User: The target is a DUF2513 domain-containing protein.

Target sequence: MKMNINLIRDILLQSEINKFIFPKFEESIYKRPELEFLDKYTISEVVYHLKIIEQEKLLEMSFYRNSIEVKDLTAKGHFFLLEIRDNSVWEKTLNISKKIGVSSLTALKDIAVQVSSSLIVNYFK

Starting minibinder sequence: QKFTKKELIEQANYLRKLIRIAAEEGSAEFKEKGKEAKARLKLVEKLIKEMEEEEEEGGEENN

Here is the predicted structure of the unmutated complex.
């Protein structure tokens, strides 16, 4: 399964607004949260991305037997979101990431930092 | 291909939040991140000030 960086960004942005619980598999007694951006993804796709985010320590999460509790951004998560929050930065970062074939959040953040820096420096030229 | 004034103001507000978060964490890693956030905030604030001065000069000089 390939990492979807838009899904990761949307999960992080939603976590600033509210906590939510997500089912771990189809047979879970927990319903999918009513979050429109998740509707186009399978449970396994969302769980895959929640595991990536947990491994990178960007969100405070608890993994239970049938569910995943998504709580708050960590300090690391807040700093990560700085670089990808702005839509102008994000659009450019996406284009570069697709061209290069980025497969890690570290590489994604590094691109976003460089895009941000370029836009700031262009202001002084 | 420039940030708008609104985008810069939003970045400044978020950077101020990050500086508080870094101070609360207190580890060596987050002290360094806080220092970097302060430096970036200074640049963003300078850009905002320059945009505001350009707006004032343009309006006043046409008077």
């Amino acid at each position: 399964m390939k990492m979807n960086i838009n899904l990761i960004r949307d999960i992080l942005l939603q976590s600033e607004i509210n906590k939510f619980i997500f089912p771990k598999f189809e047979e879970s007694i927990y319903k999918r949260p009513e979050l429109e951006f998740l509707d186009k993804y399978t449970i396994s796709e969302v769980v895959y991305h929640l595991k990536i985010i947990e491994q990178e320590k960007l969100l405070e999460m608890s993994f239970y037997r049938n569910s995943i509790e998504v709580k708050d951004l960590t300090a690391k998560g807040h700093f990560f979101l700085l670089e990808i929050r702005d839509n102008s930065v994000w659009e450019k970062t996406l284009n570069i990431s697709k061209k290069i074939g980025v497969s890690s959040l570290t590489a994604l953040k590094d691109i976003a930092v460089q895009v941000s820096s370029s836009l700031i420096v262009n202001y002084f030229k | 291909q420039k940030f708008t004034k609104k985008e810069l103001i939003e970045q400044a507000n978020y950077l101020r939040k990050l500086i508080r978060i870094a101070a609360e964490e207190g580890s060596a890693e987050f002290k360094e991140k806080g220092k970097e956030a302060k430096a970036r905030l200074k640049l963003v604030e300078k850009l905002i000030k320059e945009m505001e001065e350009e707006e004032e000069e343009g309006g006043e000089e046409n008077n």

Expert: All structures here are computed, and each change in binding reflects how a structure prediction model rates that variant's interface, with nothing measured.

User: The first round makes E7Q and K17F in the binder's first helix. What happens?

Expert: The pair makes the design more likely to bind, by the model, and it becomes the parent sequence. Glu7 hydrogen bonds to the target's Ser88 but puts a negative charge beside the target's Asp86. Neutral Gln7 keeps that bond and adds one to Asp86. Lys17 only grazes the target's Glu16 and His78, whereas Phe17 packs against His78. Relief of repulsion and better packing are both plausible, and neither substitution can take sole credit.

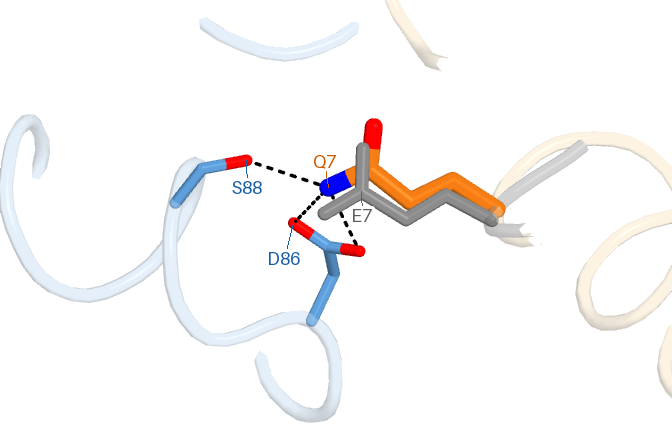
E7Q near the target's Asp86 and Ser88, with the old side chain gray, the new one orange and target residues blue. Here and below, any dashes link polar atoms that lie close in one sampled model; some don't hold up in repeat predictions, and the text doesn't count them.

User: What about F3L, in the binder's opening loop?

Expert: This variant is far less likely to bind, by the model. Phe3 rests on a hydrophobic patch formed by the target's Val89, Leu119 and Ile120. Leu3 keeps the backbone hydrogen bond to the target's Tyr123 and packs against that residue, but leaves the patch. Leucine is also hydrophobic, so the ring's size and shape probably matter.

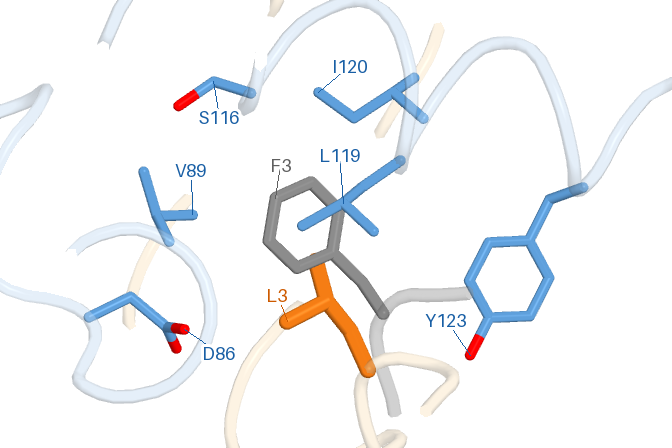
F3L with the target's Asp86, Val89, Ser116, Leu119, Ile120 and Tyr123.

User: How does Y14N in the first helix fare?

Expert: By the model, binding becomes much less likely. Tyr14 hydrogen bonds to the backbone of the target's His78 and packs against His78, Leu81, Leu82 and Arg85. Asn14 just brushes the last two. Asparagine can form hydrogen bonds too, but it seems too short to make this one, and it has no ring to cover the surface.

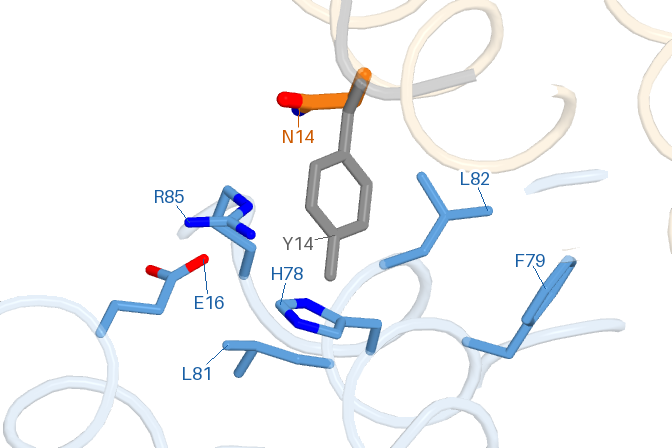
Y14N with the target's Glu16, His78, Phe79, Leu81, Leu82 and Arg85.

User: And A22L, farther along that helix?

Expert: The model rates it far less likely to bind. Ala22 sits against the target's Phe79, and with leucine there the model cannot place the binder reliably, so there are no new contacts to read. A reasonable inference is that the space fits a methyl group and little more.

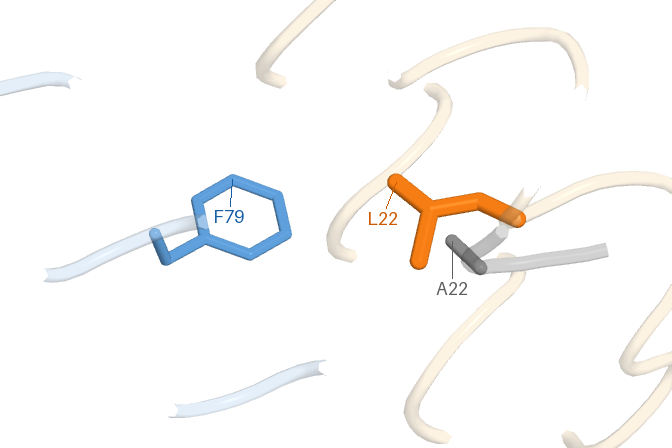
A22L beside the target's Phe79.

User: What does F30E do in the second helix?

Expert: It leaves the design less likely to bind, by the model. Phe30 covers the target's Ala75, Lys76 and Phe79, while Glu30 reaches only Ala75. No salt bridge to Lys76 appears, so the substitution seems to give up aromatic packing without a compensating charge pair.

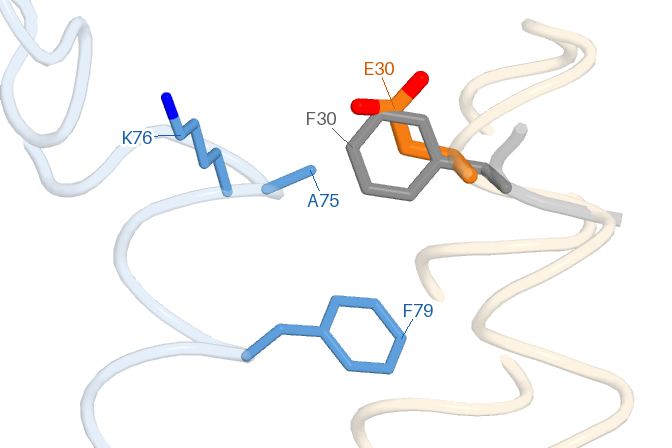
F30E with the target's Ala75, Lys76 and Phe79.

User: The next round combines F17L and L18H. What is the result?

Expert: Together they make binding much less likely in the prediction. Leu17 loses the phenylalanine's contact with the target's His78. His18 packs on the target's His78, Phe79 and Leu82 as Leu18 does, and adds a hydrogen bond to the His78 backbone. However, the binder's Tyr14 loses its own bond to that backbone and its packing on Leu82, and the binder's Phe3 loses its backbone bond to the target's Tyr123. A polar ring may disturb this hydrophobic site, but the two substitutions cannot be separated.

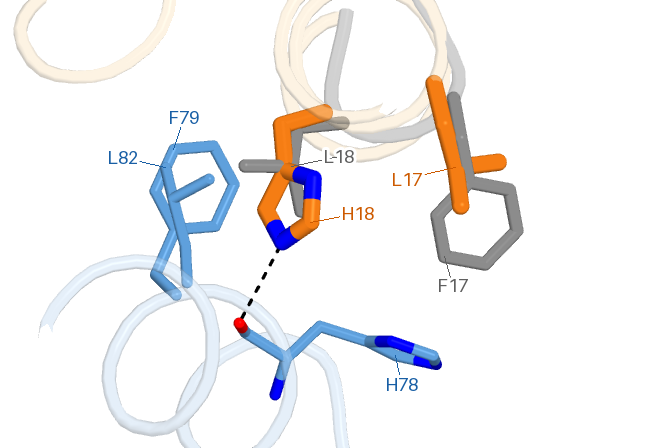
L18H and F17L with the target's His78, Phe79 and Leu82.

User: Back in the opening loop, what comes of K2F?

Expert: The design is about as likely to bind as before, by the model, and the parent sequence stays. Like Lys2, Phe2 packs against the target's Asn122 and Tyr123. The binder's Gln1 gains a hydrogen bond to the target's Lys92, while Phe3 loses its backbone bond. A positive charge at position 2 appears dispensable.

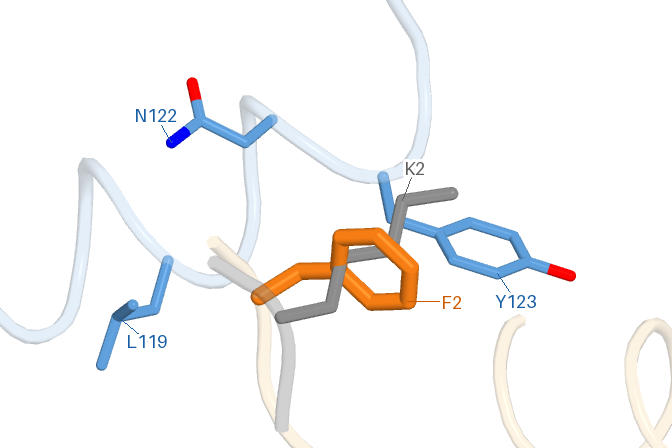
K2F with the target's Leu119, Asn122 and Tyr123.

User: What about Q7E with I9A?

Expert: By the model, this pair is less likely to bind. Glu7 brings negative charge back beside the target's Asp86 and loses glutamine's hydrogen bonds to Asp86 and Ser88. The binder's Phe3 gains contact with Asp86 but loses its backbone bond, and the binder's Arg40 leaves the target's Ile120. Neither Ile9 nor Ala9 steadily touches the target, so repulsion is the likelier cause, though I9A could affect the binder's fold.

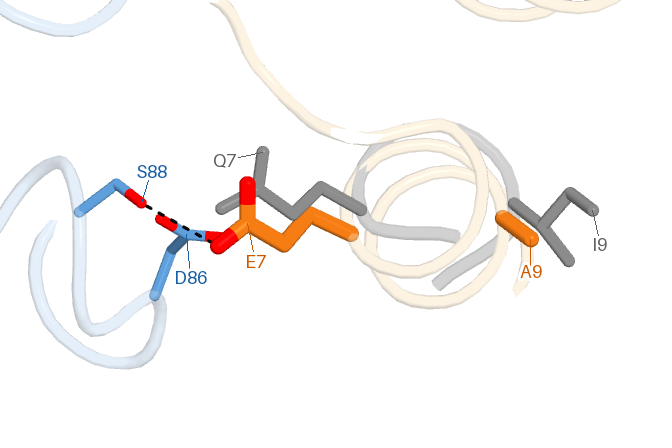
Q7E and I9A, shown with the target's Asp86 and Ser88.

User: How does K2L compare with the parent sequence?

Expert: Its modelled chance of binding is far lower. Leu2 keeps contact with the target's Tyr123 but loses Asn122. The binder's Tyr14 gains a hydrogen bond to the target's Arg85, and Phe3 loses its backbone bond. That last loss also occurs with the tolerated K2F, so it cannot explain the result alone. Reaching Asn122 may matter, but the contacts hardly account for so large a drop.

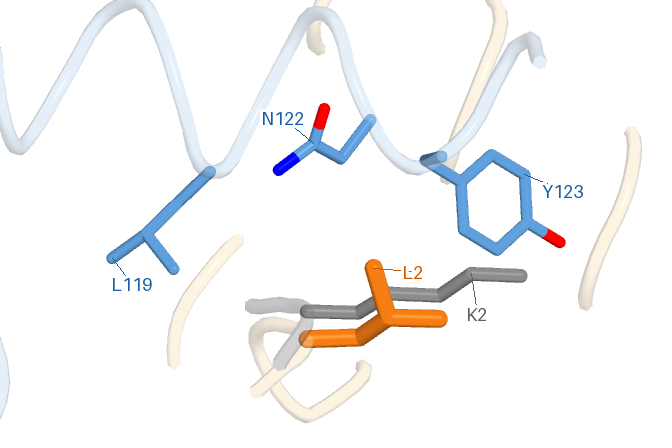
K2L with the target's Leu119, Asn122 and Tyr123.

User: And F17Y together with F30L?

Expert: That variant is much less likely to bind, by the model, which finds no dependable arrangement for the complex. In the parent sequence, Phe17 packs on the target's His78, and Phe30 on Ala75, Lys76 and Phe79. Tyrosine adds a hydroxyl at one site and leucine removes a ring at the other. Either could be responsible, though F30E also suggests that the ring at position 30 is useful.

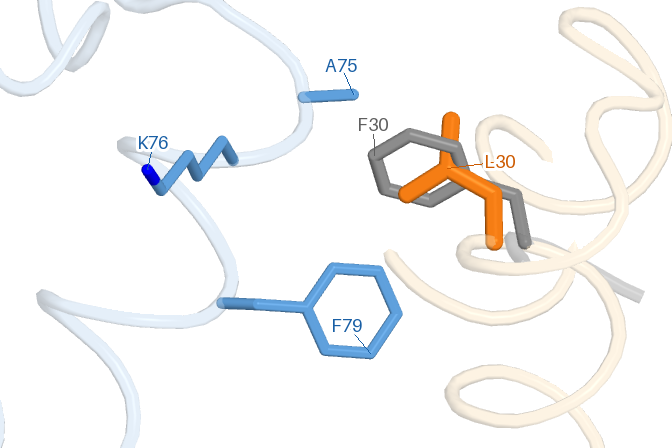
F30L with the target's Ala75, Lys76 and Phe79.

User: What happens with L8I in the first helix and M51E in the second?

Expert: Binding is predicted to be far less likely. Leu8 packs against the target's Tyr123, and Ile8, which branches closer to the backbone, loses that contact. Glu51 packs on and hydrogen bonds to Tyr123, which Met51 only grazes, while the binder's Phe3 loses its backbone bond to it. The new bond evidently does not rescue the pair, and the blame cannot be assigned to one substitution.

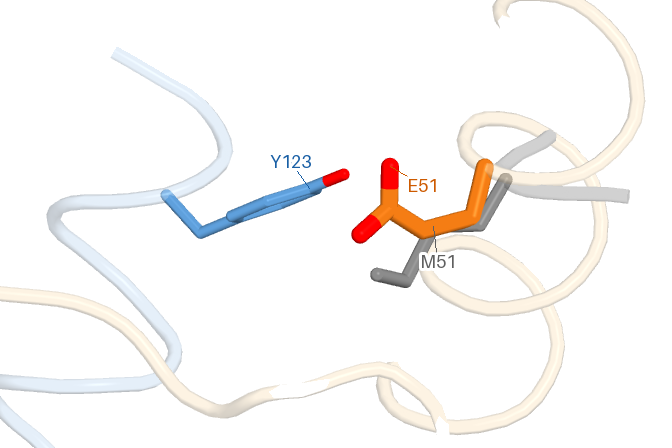
M51E beside the target's Tyr123.

User: What does K2R give?

Expert: A design that is more likely to bind, by the model, and a new parent sequence. Arg2 keeps lysine's packing on the target's Asn122 and Tyr123 and adds a hydrogen bond to the Asn122 backbone, plausibly helped by its long, donor-rich side chain. The binder's Gln1 also bonds to the target's Lys92, as with K2F, but this time Phe3 keeps its backbone bond.

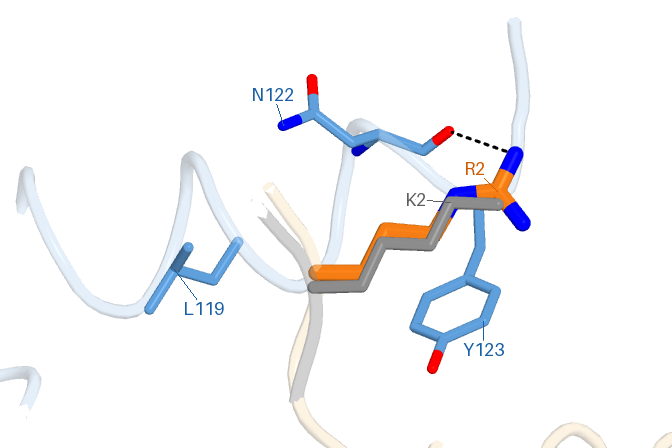
K2R with the target's Leu119, Asn122 and Tyr123.

User: How about K31A in the second helix?

Expert: The model finds it more likely to bind, so Ala31 is carried forward. Neither lysine nor alanine here makes steady contact with the target, and the only gain is some packing of the binder's distant Gln7 on the target's Asp86. The contacts do not explain the result, although alanine's preference for helices might help.

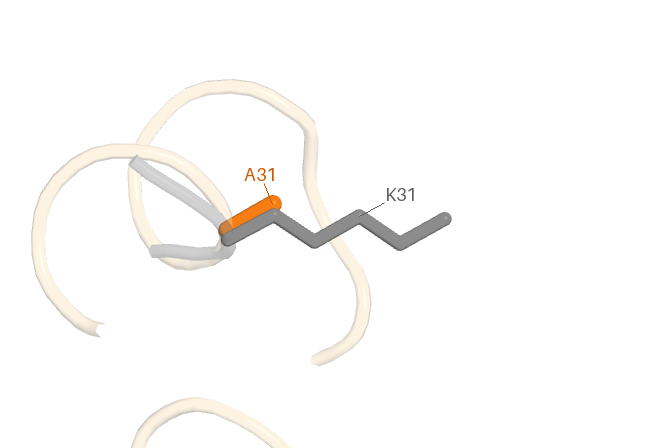
K31A, with no target residue close enough to be drawn.

User: And K33T, in the same helix?

Expert: Here the design is far less likely to bind, by the model. Lys33 packs on the target's Phe79, presumably using the hydrocarbon part of its side chain. With threonine, no trustworthy binding position emerges. Short, branched threonine may miss the ring, and it also suits a helix less well.

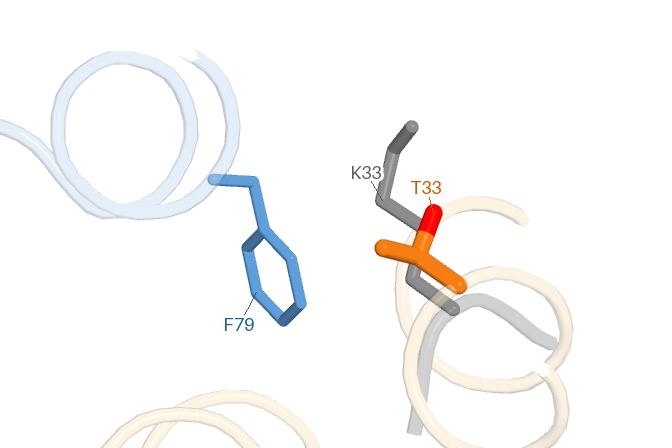
K33T beside the target's Phe79.

User: What follows from Q1D with M51A?

Expert: Binding becomes more likely, by the model, and both substitutions enter the parent sequence. Asp1 keeps glutamine's backbone hydrogen bond to the target's Asn122, while adding a salt bridge to Lys92 and packing on Leu119. Ala51 gives up the contact that Met51 makes with the target's Tyr123 in the preceding design. The charge pair is an appealing explanation, but neither substitution is tested alone.

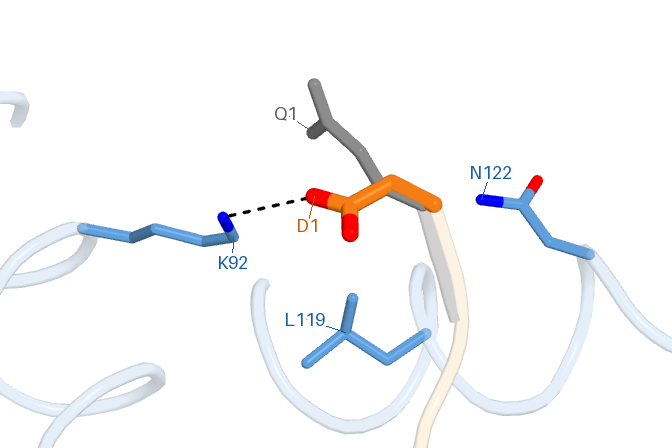
Q1D with the target's Lys92, Leu119 and Asn122.

User: What about F3L with T4S in the opening loop?

Expert: This pair is less likely to bind than the parent sequence, by the model. Leu3 keeps the backbone bond to the target's Tyr123 and packing on Leu119, but loses Phe3's contacts with Val89, Ser116 and Ile120. Thr4 and Ser4 both just skim Tyr123. Since F3L also does poorly alone, the missing ring is the probable cause.

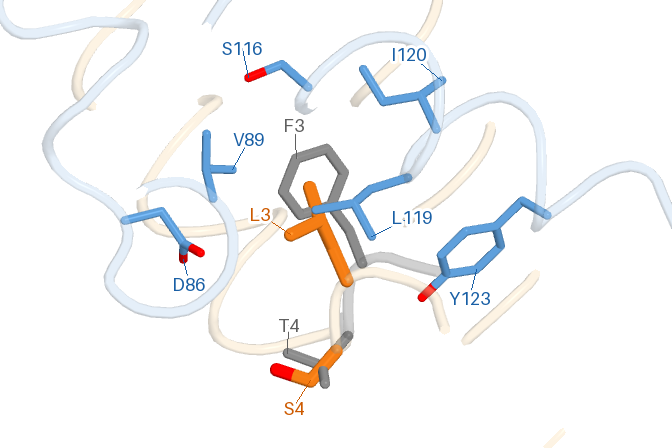
F3L and T4S with the target's Asp86, Val89, Ser116, Leu119, Ile120 and Tyr123.

User: Which design is best overall?

Expert: The one carrying Q1D, K2R, E7Q, K17F, K31A and M51A. By the model, it is far more likely to bind than the starting design, and its interface is predicted with confidence.

Final sequence: DRFTKKQLIEQANYLRFLIRIAAEEGSAEFAEKGKEAKARLKLVEKLIKEAEEEEEEGGEENN

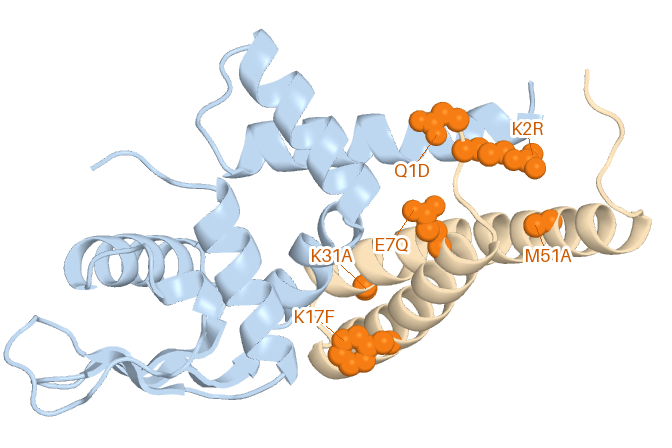
The whole final complex, with the target pale blue, the binder pale orange and side chains that differ from the start as orange spheres.

User: What does this target want from a binder?

Expert: The predictions favor close packing on two regions. Along the target's helix from Ala75 to Arg85, they favor the binder's Tyr14 for its ring and hydrogen bond, aromatic Phe30, and small Ala22 and long Lys33 against Phe79. Phe17 and Leu18 also pack there, though their support comes from paired substitutions. On the patch formed by the target's Val89, Leu119 and Ile120, they favor the binder's Phe3, with Leu8 nearby on Tyr123. The binder's Leu43 and Leu47 on the target's Phe124, and Arg40 paired with the target's Glu83, are present but untested.

At the edges, the predictions favor neutral Gln7 beside the target's Asp86 and, with the same caution about pairs, acidic Asp1 near the target's Lys92. Arginine does best at binder position 2, although in the final complex it retains only its packing on Tyr123. The choices they disfavor in the binder are leucine at position 2, extra bulk at 22, a short branched side chain at 33, probably an acid at 7, and giving up the rings at 3, 14 or 30.